The starting design is a nanobody (VHH) that sits against a mostly β-strand surface of a GPW/gp25 family protein from Kordiimonadales. Every structure here is computed, and every effect on binding comes from how a structure prediction model scores the interface, not from measurement.

Target sequence: MVTLEEDIVQSLIILLGTTPGERPMRPDYGCDLHRYLFEELDDSLCRYLRNLIQIAINRYEPRIDLNSVEYRADTAIGLIEFDIVYSVRTTSKVGNIVYPLYLEGGQPA

Starting design: DVQLQASGGGSVQAGGSLRLSCVASQNISSGFPVGWYRQVPGSQRERVALIFRGRAYYAGSVEGRFTISRDNAKNSIYLQMNNLKPEDSAVYYCRAVFGKEYWGQGTQVTVSS

The two are predicted to dock like this:
Amino acid sequence: MVTLEEDIVQSLIILLGTTPGERPMRPDYGCDLHRYLFEELDDSLCRYLRNLIQIAINRYEPRIDLNSVEYRADTAIGLIEFDIVYSVRTTSKVGNIVYPLYLEGGQPA
Amino acid sequence: DVQLQASGGGSVQAGGSLRLSCVASQNISSGFPVGWYRQVPGSQRERVALIFRGRAYYAGSVEGRFTISRDNAKNSIYLQMNNLKPEDSAVYYCRAVFGKEYWGQGTQVTVSS
């Protein structure tokens, strides 16, 4: 049995992991994070990706109010972890997820 | 909720070895980062090693000396620490992500000269 809170977590992971155009019936659904897979990880890129995440969540996950998206970057390995905190509108409960994104660009060999 | 139980810390002389273990109360997903962090008082917690998408990553200061591994049948993550140095002394925390972030309670590692 999947609770509302669990369903929201799954929905967010799917949203952020979907490239726009992958869903024929909803071609604008998703978040275009993989477009930057080969970019070098820096703070400017992290802020830009954070904004893409905020826009996608606000557009496609109506069950929550998004409180914050913060990030922790490990430039040595090209890993960004987005800390996404939200409130469930119907219950007022606070939830959170950590969404990892691995970029291949700029990696040491 | 997932619970992580860390163990295996202790006192050892420089050049010695320790093996840290972290047991999860549920299966550990391979699609999310799992790993070990450490913290010295007054400093931020730092990544020591992690597994993500089938690859292991290490802090430069421990590469070649530490090995992270997992045993899915036991829901466990291990850190084999060889050739320990005094600067490796810290509280070691396991961390796993299953949508949410979970931390173990920490295990103290102390390396004397």
């Amino acid at each position: 049995m999947v609770t509302l809170e669990e369903d929201i977590v799954q929905s967010l992971i799917i949203l952020l992991g979907t490239t726009p155009g992958e869903r024929p019936m909803r071609p604008d659904y998703g978040c275009d994070l993989h477009r930057y897979l080969f970019e070098e990880l820096d703070d400017s890129l992290c802020r830009y990706l954070r904004n893409l995440i905020q826009i996608a969540i606000n557009r496609y996950e109506p069950r929550i109010d998004l409180n914050s998206v913060e990030y922790r970057a490990d430039t040595a390995i090209g890993l960004i972890e987005f800390d996404i905190v939200y409130s469930v509108r119907t219950t007022s409960k606070v939830g959170n997820i950590v969404y990892p994104l691995y970029l291949e660009g700029g990696q040491p060999a | 909720d997932v619970q992580l139980q860390a163990s295996g810390g202790g006192s050892v002389q420089a050049g010695g070895s320790l093996r840290l273990s972290c047991v999860a109360s549920q299966n550990i997903s391979s699609g999310f980062p799992v790993g070990w962090y450490r913290q010295v008082p007054g400093s931020q917690r730092e990544r020591v090693a992690l597994i993500f998408r089938g690859r292991a990553y290490y802090a430069g200061s421990v590469e070649g000396r530490f090995t992270i591994s997992r045993d899915n049948a036991k829901n466990s993550i291990y850190l084999q620490m060889n050739n320990l140095k005094p600067e490796d002394s810290a509280v070691y925390y396991c961390r796993a992500v299953f949508g949410k972030e979970y931390w173990g309670q920490g295990t103290q590692v102390t390396v004397s000269s």

Numbering is sequential along each chain and follows no antibody scheme. Residues belong to the binder unless marked as the target's.

In CDR1, F32 rests against target I13 and P100, and P33 also touches target P100. In CDR2, F52 lies against target L79, P100 and Y102, R55 hydrogen bonds to target Y102, and Y57 meets target I77 and Y102. Framework R47 forms a salt bridge with target D74 and touches target I77. In CDR3, V97 contacts target V98, whose backbone hydrogen bonds to that of G99. R95 pairs with target E81 and E101 with target R72, though each also has a like charge nearby, target R72 and D83 respectively.

## Mutant 1

Problem: What does Y to N at position 57, in CDR2, do?

Solution: The mutant is about level with the starting design by the score. The smaller, polar N57 still touches target I77 and replaces ring packing against target Y102 with a hydrogen bond. R55 trades its bond to target Y102 for a salt bridge with target E104, and F32 leaves target P100. These changes may cancel out. The starting design remains the working design.

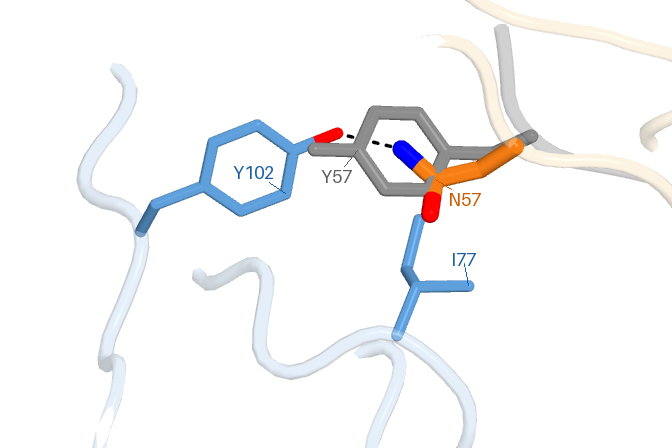
Y to N at position 57 beside target I77 and Y102, with the old side chain gray, the new one orange and target residues blue. Throughout, dashed lines are the polar contacts of just the one model drawn; the description keeps to bonds found in a majority of the models.

## Mutant 2

Problem: How does CDR3 respond to R to T at position 95, K to Y at position 100 and E to K at position 101?

Solution: The combination is far inferior by the score and is dropped. The model cannot place the binder reliably. Previously K100 only grazed target N96, while R95 and E101 paired with target E81 and R72. Removing one charge and reversing the other plausibly disrupts those pairs, but the three effects cannot be separated.

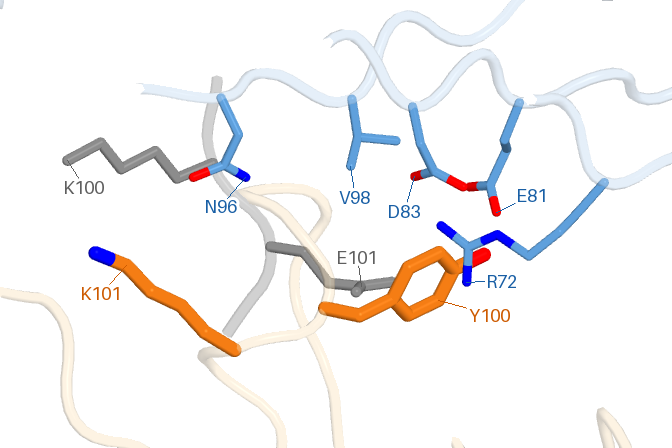
E to K at position 101 and K to Y at position 100, overlaid on the earlier pose near target R72, E81, D83 and N96.

## Mutant 3

Problem: What follows from P to L at position 33, in CDR1?

Solution: This mutant is superior by the score and becomes the working design. L33 touches target P100 as proline did, while F32 loses its contacts with target I13 and P100. A longer, more flexible residue may suit this nonpolar patch, but the contacts do not explain the gain.

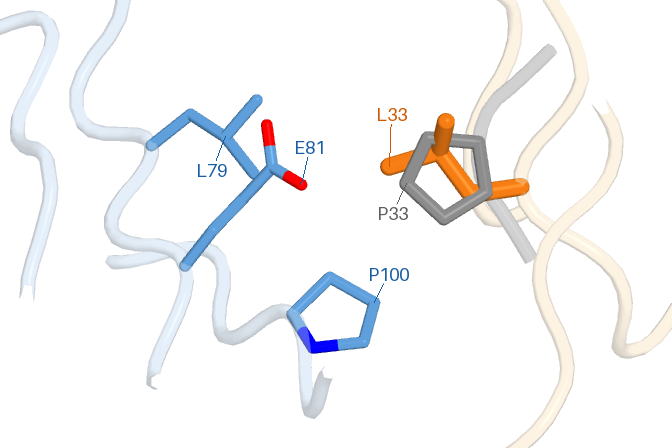
P to L at position 33, with target L79, E81 and P100.

## Mutant 4

Problem: How does G to V at position 99, in CDR3, fare?

Solution: It is inferior by the score, so glycine stays. V99 keeps the backbone hydrogen bond to target V98 and adds contacts with target V9 and I97. A branched side chain may fit poorly where the two backbones come this close.

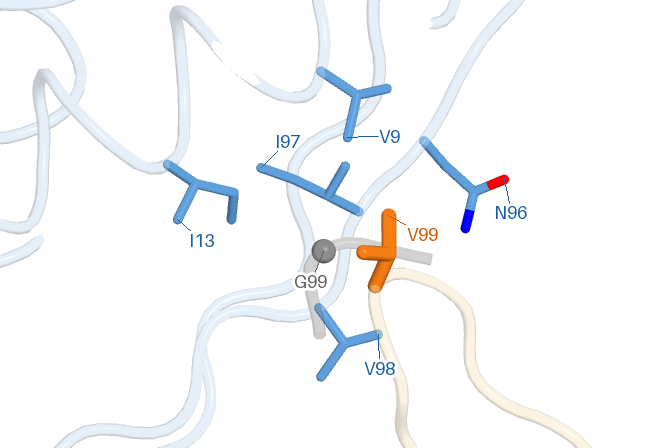
G to V at position 99, near target V9, I13, I97 and V98.

## Mutant 5

Problem: What is the effect of Y to L at position 57?

Solution: By the score the mutant is superior, and L57 joins L33 in the working design. Leucine meets the same partners as tyrosine, target I77 and Y102. A compact hydrophobic side chain may fit them more comfortably, although the contacts alone show no difference.

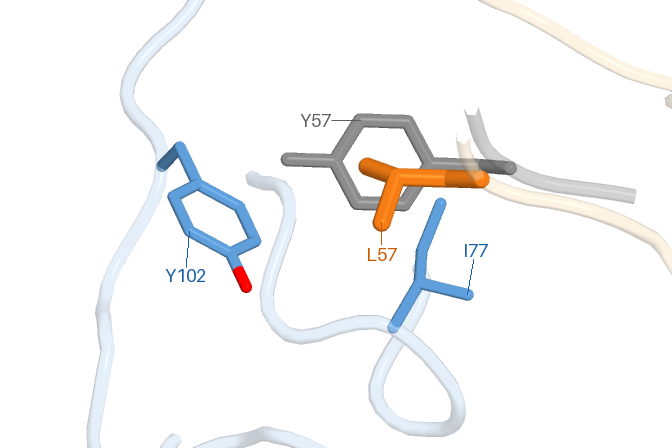
Y to L at position 57, beside target I77 and Y102.

## Mutant 6

Problem: What comes of F to Y at position 52, in CDR2?

Solution: The score is essentially unchanged, and the working design keeps F52. Phenylalanine here lies against target L79, P100, L101 and Y102. Tyrosine adds a hydrogen bond to the backbone of target P100 but packs only against target P100 and Y102, so the new bond may just offset lost packing.

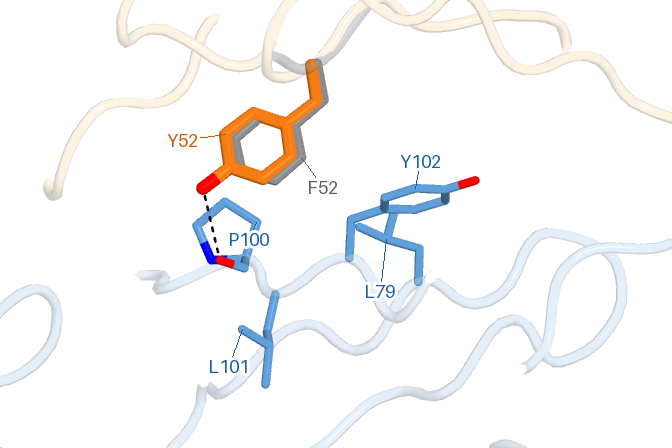
F to Y at position 52, among target L79, P100, L101 and Y102.

## Mutant 7

Problem: How does V to I at position 97, in CDR3, compare?

Solution: Isoleucine is inferior by the score and is not kept. Both side chains touch target V98, so the extra carbon finds no new partner. The space may be tight, though the contacts do not establish this.

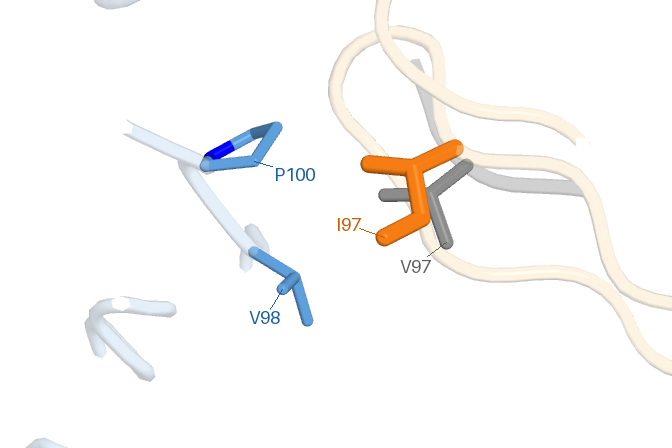
V to I at position 97, next to target V98 and P100.

## Mutant 8

Problem: What happens with L to I at position 57, G to F at position 99 and E to W at position 101?

Solution: The mutant is far inferior by the score and is set aside. No dependable binding arrangement emerges. In the working design, L57 meets target I77 and Y102, G99 bonds to target V98, and E101 now leans on target V98 near the like charge of target E81. Two large rings could crowd CDR3, but no substitution is isolated.

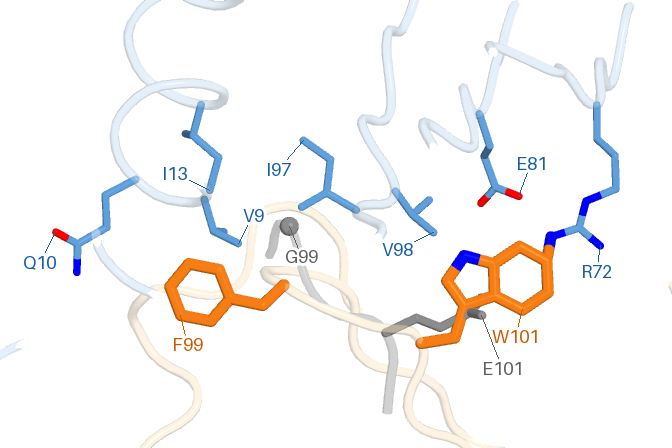
G to F at position 99 and E to W at position 101, near target V9, I13, R72, E81 and V98.

## Mutant 9

Problem: What results from F to V at position 52, R to L at position 95 and G to V at position 99?

Solution: By the score this set is far inferior, and it is discarded. The binder's placement becomes uncertain. It loses the ring that covered target L79 and P100 to Y102, along with the charge that paired with target E81. V99, at the backbone link to target V98, was already unfavorable alone, so the other two probably add to the loss in unknown shares.

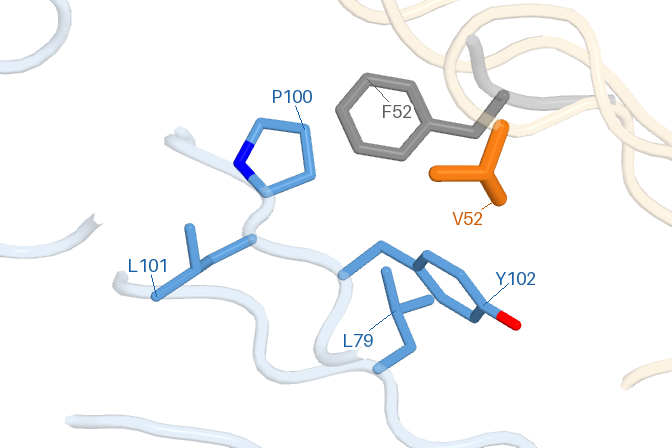
F to V at position 52, overlaid on the earlier pose with target L79, P100, L101 and Y102.

## Mutant 10

Problem: What happens with G to F at position 31 and F to Y at position 32, both in CDR1, plus F to Y at position 52?

Solution: The mutant is superior by the score, and all three substitutions enter the working design. Where F32 had no lasting contact, Y32 nestles against target I13, Y99 and P100 and hydrogen bonds to the backbone of target V98. Y52 keeps the packing of F52 and bonds to the backbone of target P100. Position 31 has no steady partner before or after. Elsewhere, L33 loses a contact with target L79, and E101 is no longer close to target E81.

Tyrosine can both cover nonpolar side chains and bond to exposed backbone, which may suit this strand. Y52 alone made little difference, suggesting that CDR1 contributes, but no single substitution can take the credit.

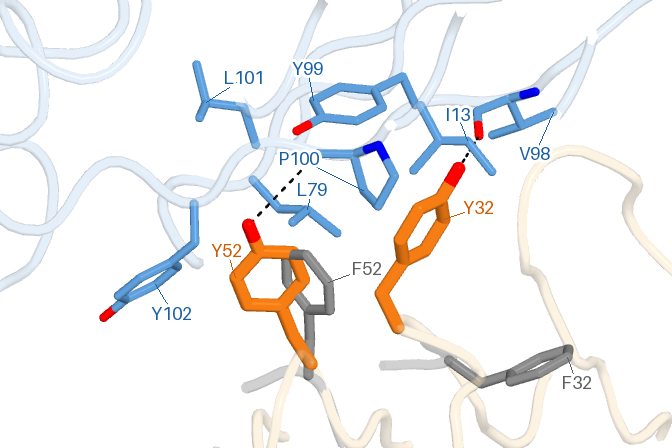
F to Y at positions 32 and 52, with target I13, L79 and V98 through Y102.

## Mutant 11

Problem: What does R to Y at position 53, in CDR2, do?

Solution: The two designs are comparable by the score, and R53 stays. Arginine only brushes target Y99, and tyrosine finds no steady partner. This position appears peripheral to the interface.

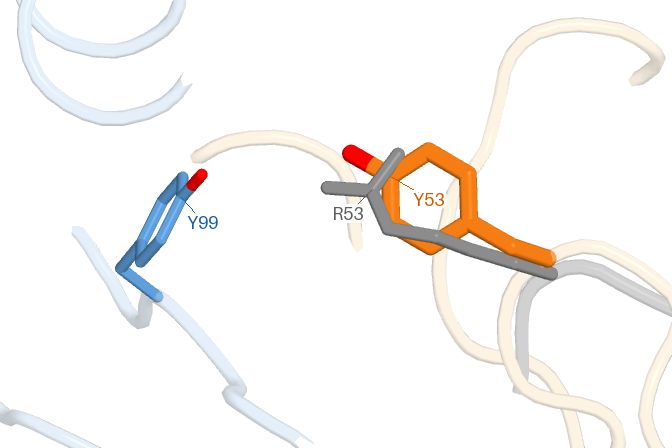
R to Y at position 53, with target Y99.

## Mutant 12

Problem: How does G to A at position 99 fare?

Solution: Alanine is inferior by the score and is not adopted. It preserves the backbone bond to target V98 and gains a contact with target I97. Even a methyl group seems costly, perhaps because space is scarce or the loop needs glycine's backbone freedom.

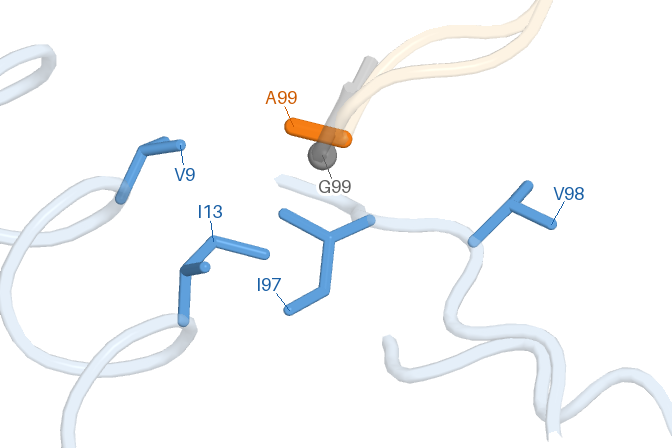
G to A at position 99, near target V9, I13, I97 and V98.

## Mutant 13

Problem: What is the effect of R to M at position 55, in CDR2?

Solution: By the score it is roughly a tie, so R55 remains. Methionine lies against target Y102 as arginine does, but cannot form the salt bridge with target E104. That charge pair apparently adds little to predicted binding.

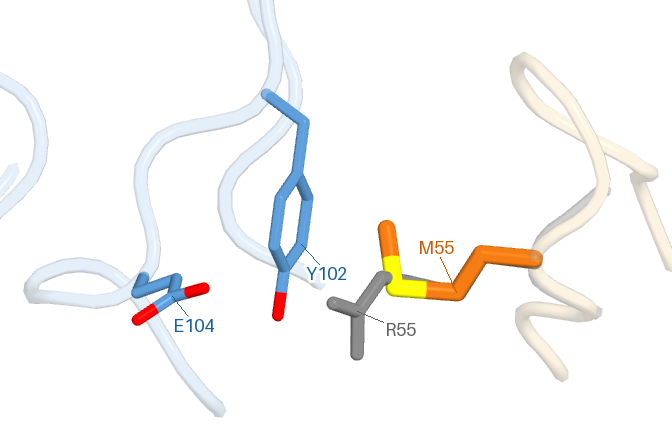
R to M at position 55, beside target Y102 and E104.

## Mutant 14

Problem: What follows from G to L at position 99?

Solution: The mutant is far inferior by the score and is dropped. L99 retains the backbone bond to target V98 and reaches target V9 and I13, while E101 regains a salt bridge with target R72. However, Y32 loses its packing against target I13 and Y99, and Y52 leaves target L79. Leucine may compete with Y32 for space, making new contacts at the expense of more useful ones.

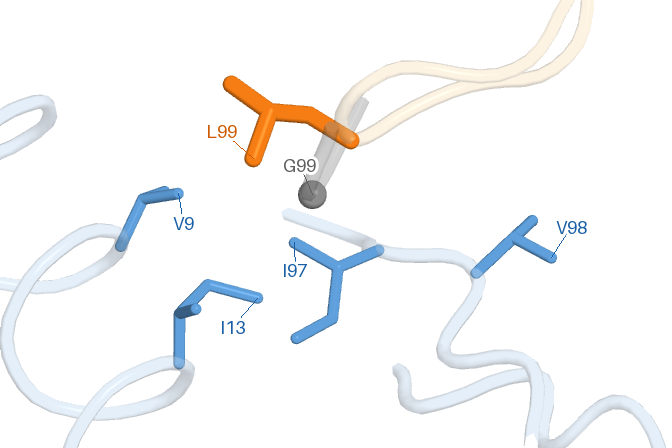
G to L at position 99, with target V9, I13, I97 and V98.

## Mutant 15

Problem: How does R to S at position 95 compare?

Solution: Serine is far inferior by the score, and arginine is retained. The short side chain has no steady contact, so the salt bridge with target E81 disappears. E101 now sits near that same acidic target residue, and Y52 loses target L79, although R53 gains a hydrogen bond to target Y99. Arginine's salt bridge seems to outweigh any repulsion from target R72.

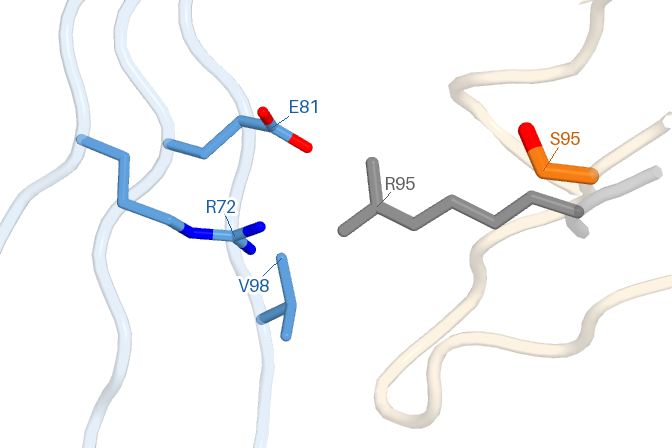
R to S at position 95, near target R72, E81 and V98.

## Mutant 16

Problem: What comes of L to P at position 57?

Solution: By the score proline is far inferior, so L57 stays. P57 touches target I77 but no longer reaches target Y102, which tyrosine, asparagine and leucine all contacted. Proline also restricts the backbone and lacks an amide hydrogen, so it may distort this part of CDR2.

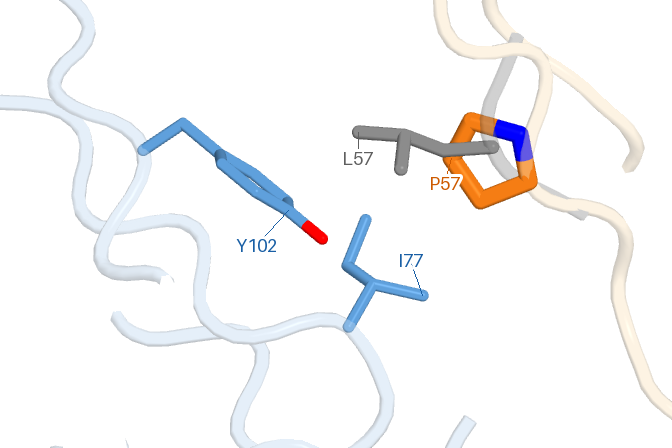
L to P at position 57, beside target I77 and Y102.

## Mutant 17

Problem: What does Y to K at position 32 do?

Solution: The mutant is inferior by the score and is not carried forward. Lysine touches target P100 and hydrogen bonds to its backbone and to target Y99. It gives up tyrosine's packing against target I13 and Y99 and the bond to target V98. Y52 gains a bond to the backbone of target Y102, and V97 reaches target P100, but these additions apparently cannot replace the aromatic side chain.

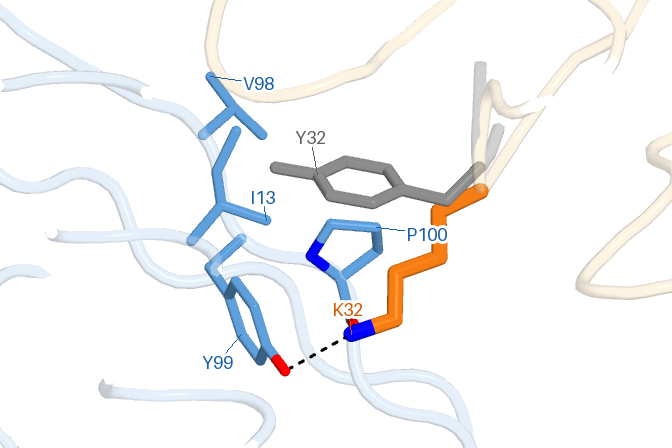
Y to K at position 32, among target I13, V98, Y99 and P100.

## Mutant 18

Problem: How does V to Y at position 97 fare?

Solution: It is far inferior by the score, and valine stays. V97 rests on target V98, whereas with tyrosine the model settles on no trustworthy complex. Together with the isoleucine result, this suggests little room for anything larger than valine.

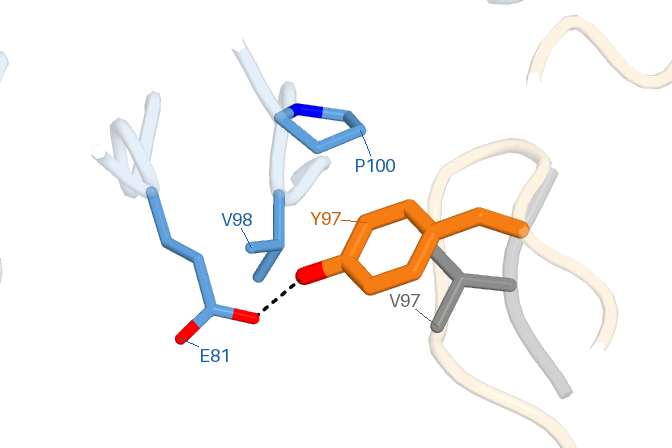
V to Y at position 97, near target E81, V98 and P100.

## Mutant 19

Problem: What is the effect of R to G at position 95?

Solution: Glycine is far inferior by the score and is rejected. With no side chain, it loses the salt bridge to target E81, and Y52 again leaves target L79. E101 pairs with target R72, while R47 touches target L79 and approaches the like charge of target R72. As with serine, the rearrangement seems unable to make up for the missing arginine.

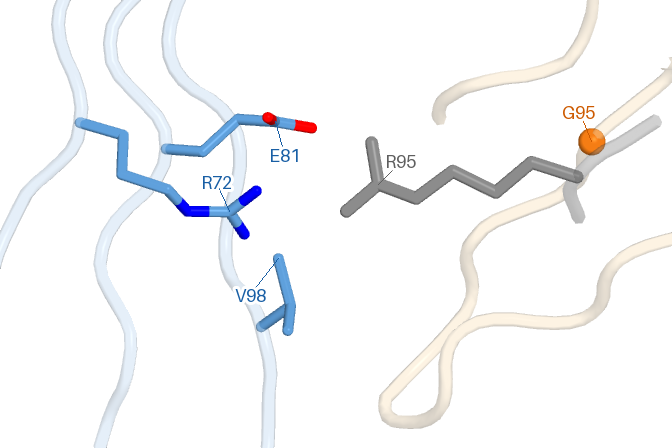
R to G at position 95, with target R72, E81 and V98.

## The resulting design

The best design overall is mutant 10, which is far superior to the start by the score and has a confidently predicted interface. It carries G to F at position 31, F to Y at position 32, P to L at position 33, F to Y at position 52 and Y to L at position 57.

Final design: DVQLQASGGGSVQAGGSLRLSCVASQNISSFYLVGWYRQVPGSQRERVALIYRGRALYAGSVEGRFTISRDNAKNSIYLQMNNLKPEDSAVYYCRAVFGKEYWGQGTQVTVSS

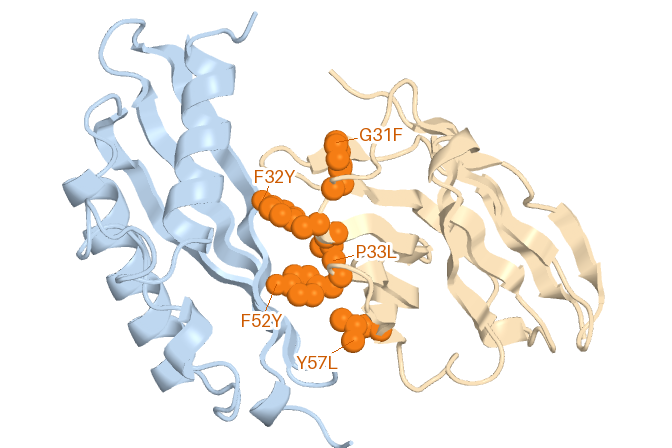
The whole final complex, with the target pale blue, the binder pale orange and side chains that differ from the start as orange spheres.

The predictions favor a binder that covers the target strand from V98 to Y102 with nonpolar packing and hydrogen bonds to its backbone. Tyrosines at binder positions 32 and 52 supply both, though their benefit appeared as a set with F31. Leucine is favored at position 33, against target P100, and at position 57, against target I77 and Y102.

In CDR3, the predictions favor arginine at 95 to pair with target E81, valine at 97 against target V98, and glycine at 99 where the backbones meet. R47 pairs with target D74 and F98 touches target I13, but neither was varied. Positions 53 and 55 each tolerate the one replacement tried.

The changes to avoid are removing the arginine at 95, enlarging 97, adding a side chain at 99, placing proline at 57 and replacing the ring at 32 with lysine. On this surface, extra contacts do not by themselves improve predicted binding, especially when they displace the packing already there.